The target is adenylyl-sulfate kinase from Burkholderiaceae, an enzyme of sulfate assimilation. The site considered here combines a largely nonpolar helix face with a neighbouring β-strand and loops bearing polar and charged side chains.

Target sequence: MSTTNLHVNPNNSHECNAIPPVLWLTGLSGAGKSTIARALCASLKANGKRTVTLDGDELRAGICSDLGFSVADRDENIRRIAHIAKLFNNEHYVTIVATISPLASQRTLARSIIGAGFIEVYVCTPLQECIRRDPKGLYARASRGEVRDFSGISSAYECPLHPDVMLDTSGITVESAVASILPLIDFLAPNVAFDGSKETPDRRSPVTTSPRDRRTST

The binder is a 66-residue minibinder with two helices and three strands.

Starting sequence: MSERARRFLEALRRLAEDPRYEVTVERAPEEELEALREYAARSGEPAIFLEDPERGEVYRVQIRRR

Backbone model:
Amino acid sequence: MSTTNLHVNPNNSHECNAIPPVLWLTGLSGAGKSTIARALCASLKANGKRTVTLDGDELRAGICSDLGFSVADRDENIRRIAHIAKLFNNEHYVTIVATISPLASQRTLARSIIGAGFIEVYVCTPLQECIRRDPKGLYARASRGEVRDFSGISSAYECPLHPDVMLDTSGITVESAVASILPLIDFLAPNVAFDGSKETPDRRSPVTTSPRDRRTST
Amino acid sequence: MSERARRFLEALRRLAEDPRYEVTVERAPEEELEALREYAARSGEPAIFLEDPERGEVYRVQIRRR
């Protein structure tokens, strides 16, 4: 038995040498970010990838529940999400972030925190379609002045100038949108399907801690 | 060529050689971001738009499983 173990971890027979992607889905409320993120995550998991979603609305129901929608609060929200994403990325997860992240400076900050695996995915569904969908009634409330600092309406949404990927969810199914990107992401995330002892999150905690019923637009 | 762009292109080359997939790549017009959105919306099919940062060219990519 003469293994040179500099290239192989003792507890598995496979190499883990590529940084998985962090997909940063940006776009308006109602663009389809959360729906795409969940479906893509499910498909990647079915393909044996360690995958997690970080949903902005769900995080605002927990770790970001102290934050509102001012520019400063959105900046802090993005900073927290990016650092969480980096922790998962360091554990070799494909990480899918679904959050509005309306300012270019916020996405630049996220990129600087996450590093080489960062992929900016612009879900570029037009505002008119997002308003038409209005899945949480937020656009209707904003039009009545009942929501302040609503990105794309009463506060800025700065479109990405050089996104890595653009997806428009108008007129196509979630399945089709996922199918258009899944093979690329699957390839970028080399399979580390060896024993799961190091990759298994410690989820011996328990019961379903359901995300709040508040949903980002889809 | 940036490292990100290089990773994407390598992935697309490998996918194009895989018999499970059909990969279509065509040059999109170099235009303002708004024009790219309108171009994407007009396509009517799912697609990825990738930018070559060295040339500033944008490509429409479609990946379909056979």

All structures and binding outcomes described here are computed, and none has been measured. Each variant is compared with the parent sequence, the best design up to that point, and its substitutions are kept only if it comes out ahead. Residues belong to the binder unless identified as the target's.

The first variant combines Leu15Trp in helix 1 with Pro46His in a loop, and it comes out far behind in the prediction. In the parent sequence, Leu15 rests on target Pro183, while Pro46 lies against target Ile172, Ser176 and Ser180. The variant cannot be placed reliably on the target. Either larger side chain may crowd the interface, but their effects cannot be separated.

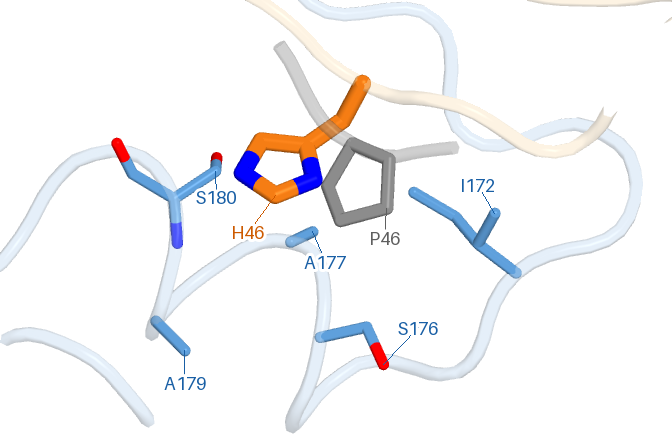
Pro46His is overlaid on the earlier pose near target Ile172, Ser176 and Ser180, with the old side chain gray, the new one orange and target residues blue. Here and below, any dashes link polar atoms that lie close in one sampled model; the text follows the consensus of the predictions, so the two can differ.

Ile63Trp, in strand 3, falls behind in the prediction. Ile63 touches target Pro183, whereas the tryptophan variant has no dependable binding position. The broad indole ring is probably too large for the space beside the target helix.

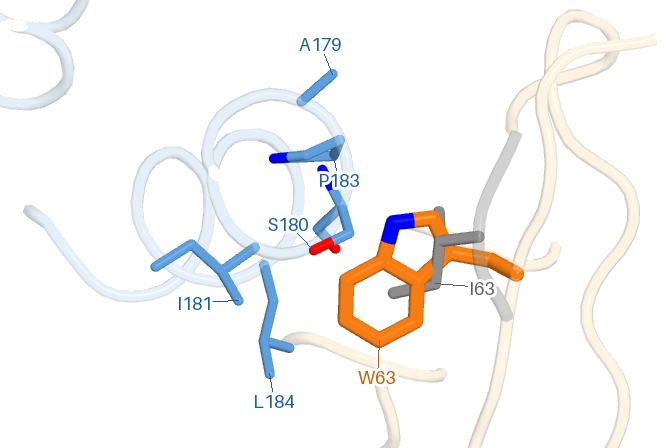
Ile63Trp is shown with target Ser180, Pro183 and Leu184.

With the loop substitution Ala47Val, the prediction is about level. Ala47 only grazes target Met166 and Ser180. With valine, the binder shifts and residue 47 forms a main-chain hydrogen bond with target Met166, but this brings no clear net benefit, so alanine stays.

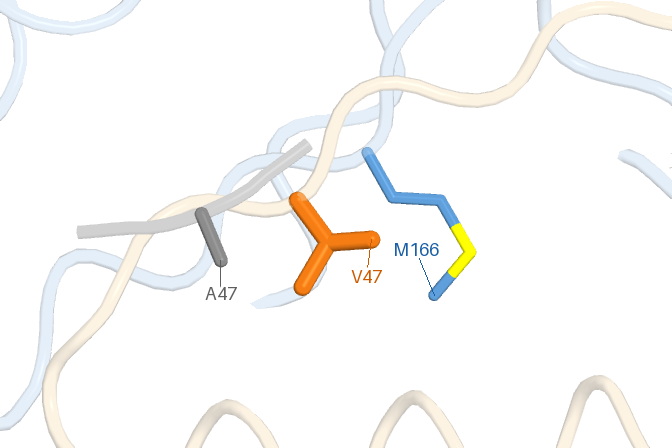
Ala47Val is shown beside target Met166.

At the same position, Ala47Lys comes out behind in the prediction. Alanine's light contacts give way to a complex whose arrangement is uncertain. Since valine is tolerated, lysine's length or charge may be what fits poorly near the nonpolar target Met166.

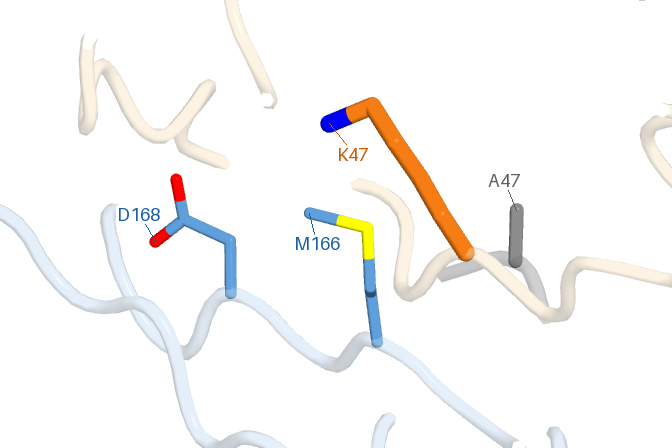
Ala47Lys is overlaid on the earlier pose near target Met166 and Asp168.

Leu15Ile, in helix 1, comes out ahead in the prediction. Isoleucine keeps leucine's contact with target Pro183 and also reaches target Phe187. As the binder shifts, Arg14 gains a hydrogen bond to the backbone of target Phe187, Phe49 meets target Asp164 and Ile63 meets target Leu184, although Ile48 leaves target Val165 and Ile181. Leucine and isoleucine are isomers that branch at different carbons, so the gain plausibly comes from a better match of shape. This variant becomes the parent sequence.

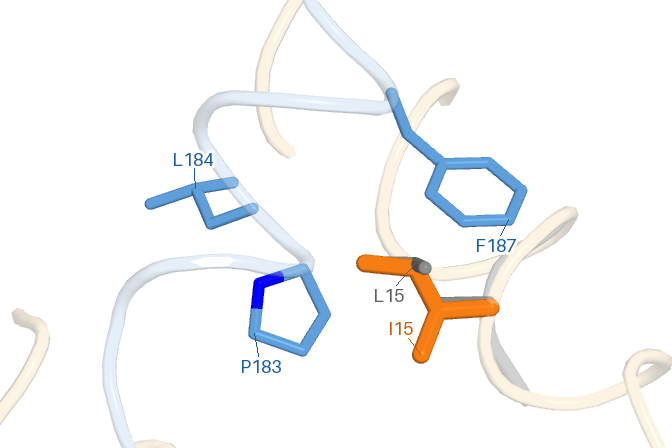
Leu15Ile is shown with target Pro183, Leu184 and Phe187, with the old binder overlaid on the new pose.

The prediction puts Ala11Phe, one helical turn away, far behind. Ala11 sits against target Phe187 and Leu188, and with phenylalanine no reliable complex emerges. A space that suits a methyl group apparently cannot take an aromatic ring, however nonpolar its surroundings.

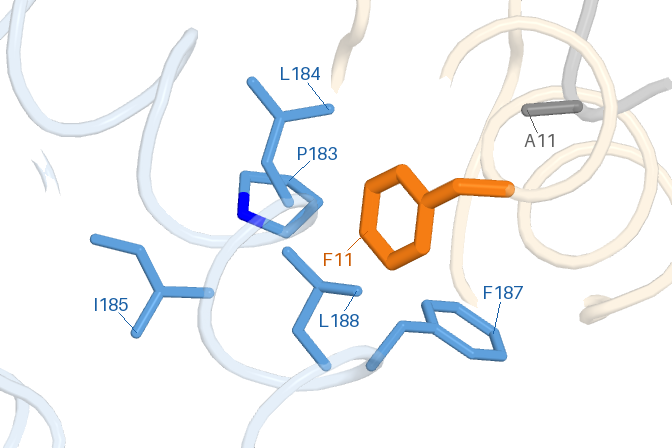
Ala11Phe is shown with target Leu184, Phe187 and Leu188.

Ala11Leu comes out behind in the prediction. Leucine retains alanine's partners and adds target Leu184, but the binder moves. Arg37, Pro46 and Ile48 gain contacts, while in helix 1 Phe8 leaves target Leu188, and Arg7 and Arg14 lose their hydrogen bonds to the backbone of target Ile19 and Phe187, respectively. The larger side chain seems to win its extra contact by unseating its own helix.

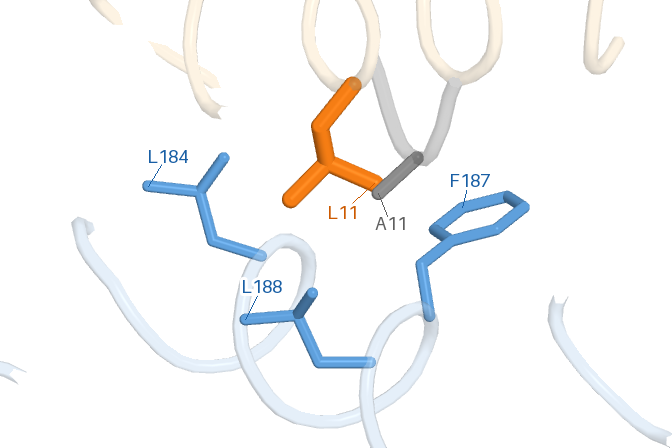
Ala11Leu is shown among target Leu184, Phe187 and Leu188.

In strand 1, Tyr21Arg leaves the design behind in the prediction. Arginine touches target Pro183 as tyrosine does, but the hydrogen bond from Arg14 to target Phe187 disappears, as does the contact of Phe49 with target Asp164. Aromatic rings stack well against proline, and a flexible, charged chain may be a poor substitute.

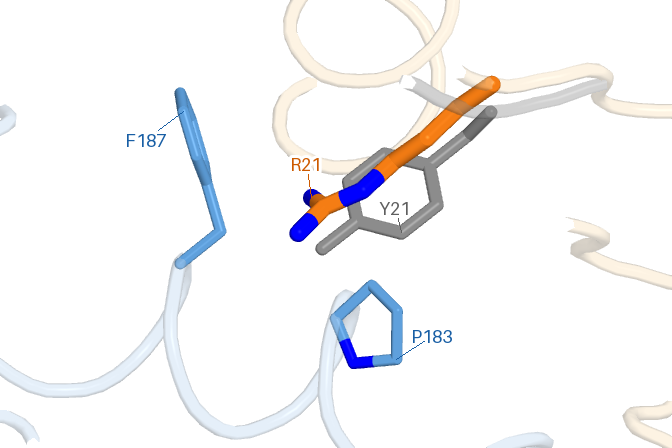
Tyr21Arg is shown beside target Pro183 and Phe187.

The loop variant Ala47Glu comes out behind in the prediction. In the current parent sequence, Ala47 shares a main-chain hydrogen bond with target Met166, a residue that glutamate hardly reaches. The binder shifts, bringing Ile15 to target Leu184 but parting Ala11 from target Leu188 and breaking hydrogen bonds from Arg7 and Arg14. Together with the lysine result, this suggests that a long side chain of either charge is unwelcome here.

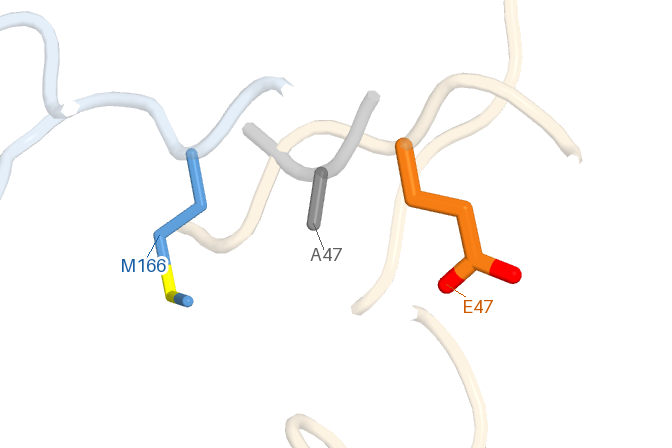
Ala47Glu is shown next to target Met166.

Phe8Leu, in helix 1, comes out far ahead in the prediction. Leucine touches the same target residues as phenylalanine: Ile119, Asp164, Leu184 and Leu188. Nearby, Leu12 now reaches target Leu184, while Phe49 loses target Asp164. The smaller side chain may let the helix settle more comfortably on this mostly nonpolar patch, though the contacts alone do not explain so large a gain. Leu8 joins Ile15 in the parent sequence.

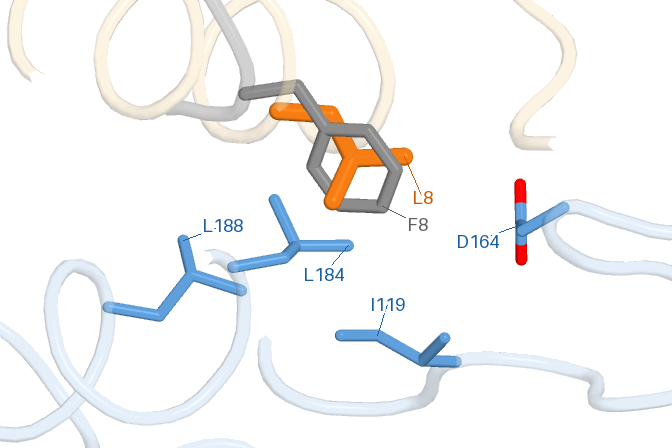
Phe8Leu is shown with target Ile119, Asp164, Leu184 and Leu188.

Ala11Met lands far behind this parent sequence in the prediction. Alanine rests on target Leu188, whereas the methionine variant finds no trustworthy placement. Aromatic, branched and flexible replacements have all fared worse, which points to size as the limit.

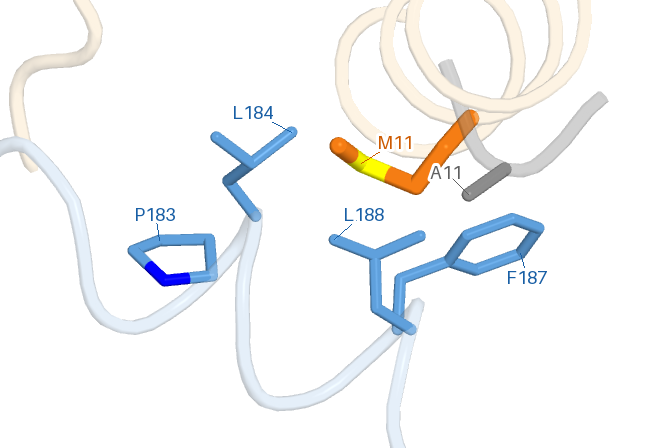
Ala11Met is shown with target Leu184, Phe187 and Leu188.

Glu51Gln, in strand 2, leaves the prediction essentially unchanged. Glutamine preserves glutamate's hydrogen bond to target His162, though not its packing there. A shift brings Arg7 to target Leu188 and Pro53 to target His162, while Leu8 leaves target Leu188 and Arg14 loses its hydrogen bond. The negative charge appears dispensable, but the variant is not carried forward.

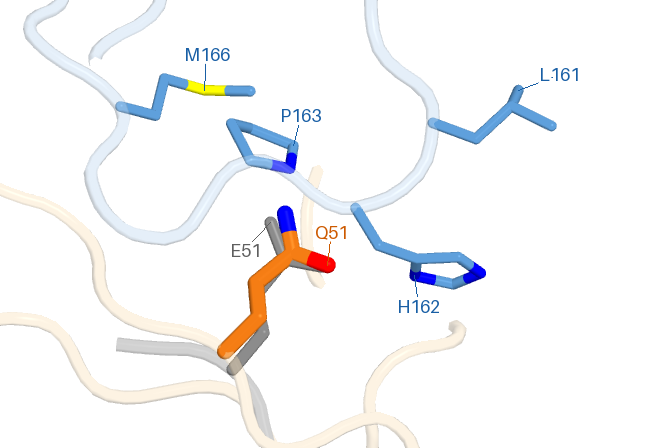
Glu51Gln is shown near target His162 and Met166, with the old binder overlaid on the new pose.

With Tyr21Glu, the design comes out far behind in the prediction. Tyr21 now lies against target Pro183 and Phe187, but glutamate makes no lasting contact. The binder moves, gaining contacts that include a salt bridge from Arg37 to target Asp168, while Leu8, Arg14 and Ile15 each lose an interaction with the target helix. As with arginine, a charged group seems ill suited to this nonpolar surface.

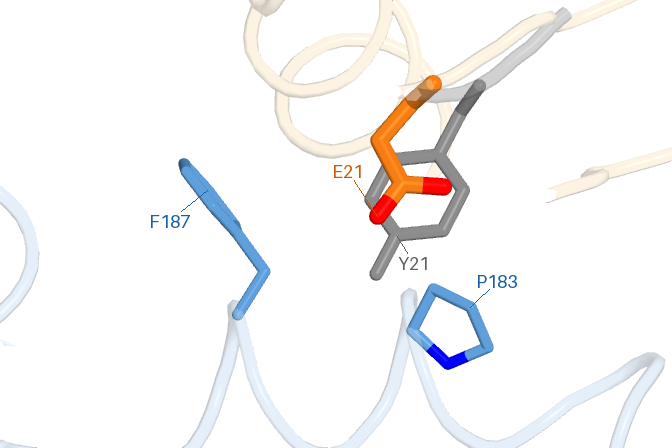
Tyr21Glu is shown beside target Pro183 and Phe187.

Arg14Ile in helix 1 and Pro46Val in the loop together come out about even in the prediction. Ile14 still touches target Phe187 but cannot supply arginine's side-chain hydrogen bond. Val46 keeps proline's contacts with target Leu167 and Ser180 and exchanges target Ile172 for target Ala177 and Ile181. Leu8 and Ile15 also lose some packing. Gains and losses may cancel, and neither substitution is kept.

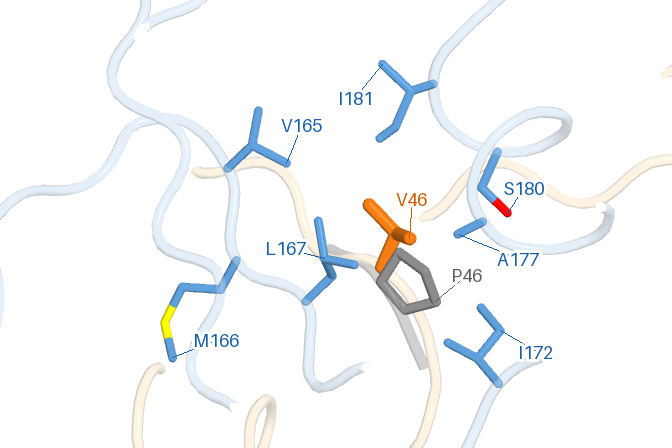
Pro46Val is shown with target Leu167, Ile172, Ala177, Ser180 and Ile181.

Pairing Arg7Gly in helix 1 with Ala47Leu in the loop puts the design far behind in the prediction. Arg7 donates hydrogen bonds to the backbone of target Ile19 and Ala116, whereas glycine only brushes target Leu188. Leu47 preserves the main-chain bond to target Met166, but the binder shifts and Arg14 loses its hydrogen bond. Glycine removes a polar anchor and tends to destabilize helices, which could explain the result, although leucine may also contribute.

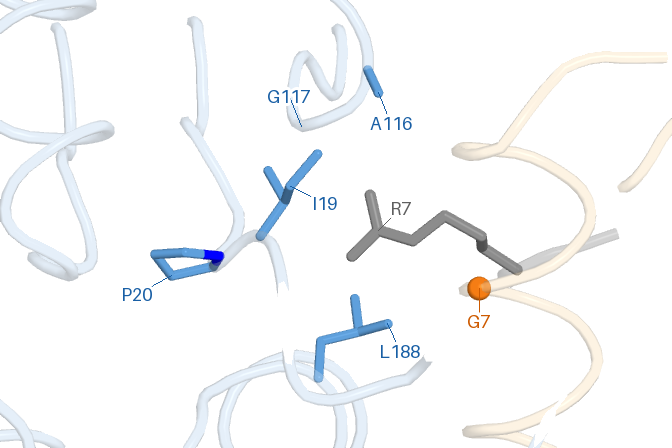
Arg7Gly is shown with target Ile19, Ala116 and Leu188.

The variant carrying Asp18Ala in a loop and Tyr21Arg in strand 1 comes out far behind in the prediction. Both original residues touch target Phe187, Tyr21 also covers target Pro183, and without them the binder's position is uncertain. Tyr21Arg was unfavorable alone in an earlier parent sequence, so it probably contributes, but the share of Asp18Ala is unresolved.

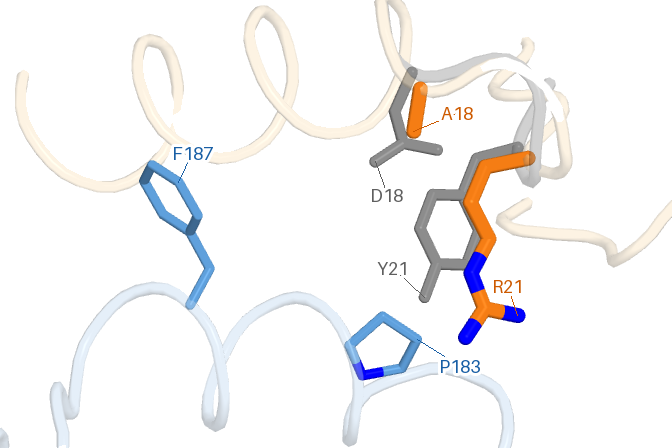
Asp18Ala and Tyr21Arg are shown with target Pro183 and Phe187.

Glu10Asp and Leu12Tyr, both in helix 1, fall far behind in the prediction. Neither acidic residue at position 10 holds a target contact, and tyrosine touches target Leu184 just as leucine does. Target Leu188 trades contact with Leu8 for contact with Arg7. These small changes do not account for the large loss, which might reflect aspartate's low helix propensity, tyrosine's bulk or both.

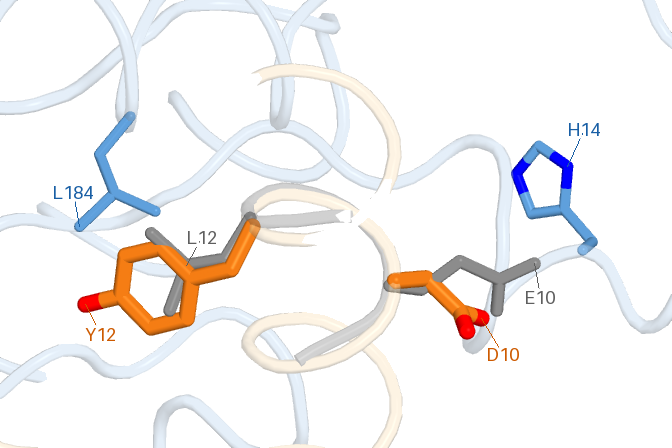
Glu10Asp and Leu12Tyr are shown with target His14 and Leu184.

Glu51Gln in strand 2, combined with Gly56Arg in strand 3, comes out ahead in the prediction. Gln51 retains the hydrogen bond to target His162, and position 56 has no persistent target contact before or after. The binder shifts so that Arg4 lies against target Arg111, Arg7 meets target Leu188 and Arg37 forms a salt bridge with target Asp168. Because Glu51Gln alone is level with the same parent sequence, Gly56Arg appears to make the difference, by itself or in concert with glutamine, though no direct contact explains how. Both substitutions are kept.

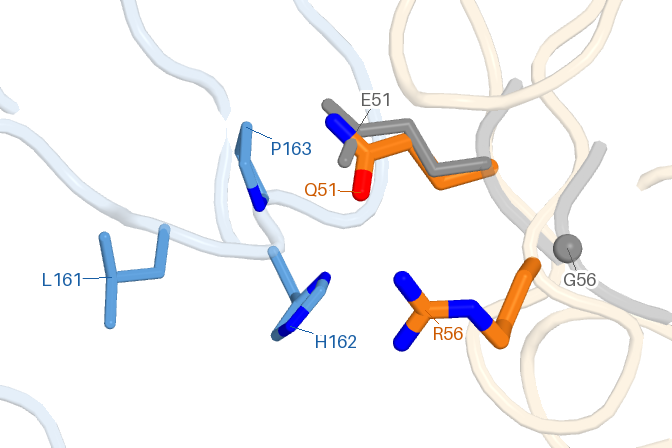
Glu51Gln and Gly56Arg are shown with target Leu161, His162 and Pro163, with the old binder overlaid on the new pose.

The best design overall carries Phe8Leu, Leu15Ile, Glu51Gln and Gly56Arg. It comes out far ahead of the starting sequence in the prediction, and its interface is modelled with confidence.

Final sequence: MSERARRLLEALRRIAEDPRYEVTVERAPEEELEALREYAARSGEPAIFLQDPERREVYRVQIRRR

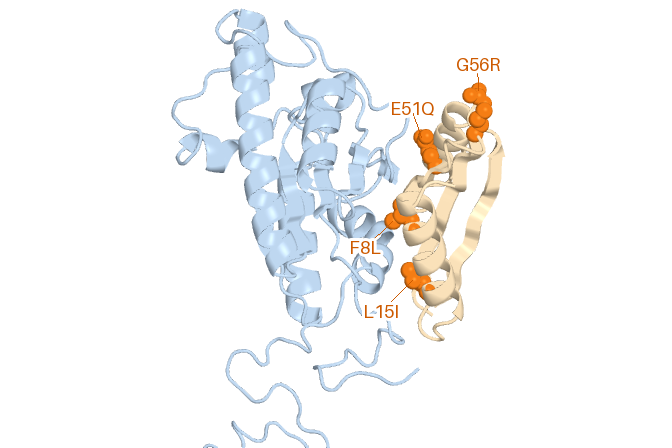
The whole final complex is shown with the target pale blue, the binder pale orange and the side chains that differ from the start as orange spheres.

Against this target, the predictions favor closely fitted nonpolar packing on target Pro183, Leu184, Phe187 and Leu188. The binder supplies it with leucine at positions 8 and 12, a small alanine at 11, isoleucine at 15 and 63, and an aromatic tyrosine at 21. Alongside, Ile48, Phe49 and Leu50 follow the target strand at Val165 and Met166, with a main-chain hydrogen bond from Phe49, and position 47 does best with a compact, uncharged residue such as alanine or valine.

Around this core, the favored design has polar links from Arg4 to target Asp164, Arg37 to target Asp168, and Arg7 and Arg14 to the target backbone, although the Arg14 bond can be lost without a net penalty. Either glutamine or glutamate at 51 can hydrogen-bond to target His162, and glutamine paired with Arg56 fares best. The predictions argue against enlarging Ala11, putting tryptophan at 63 or placing a charge at 21 or 47, and they reward a better-fitting side chain in the core more than a bigger one.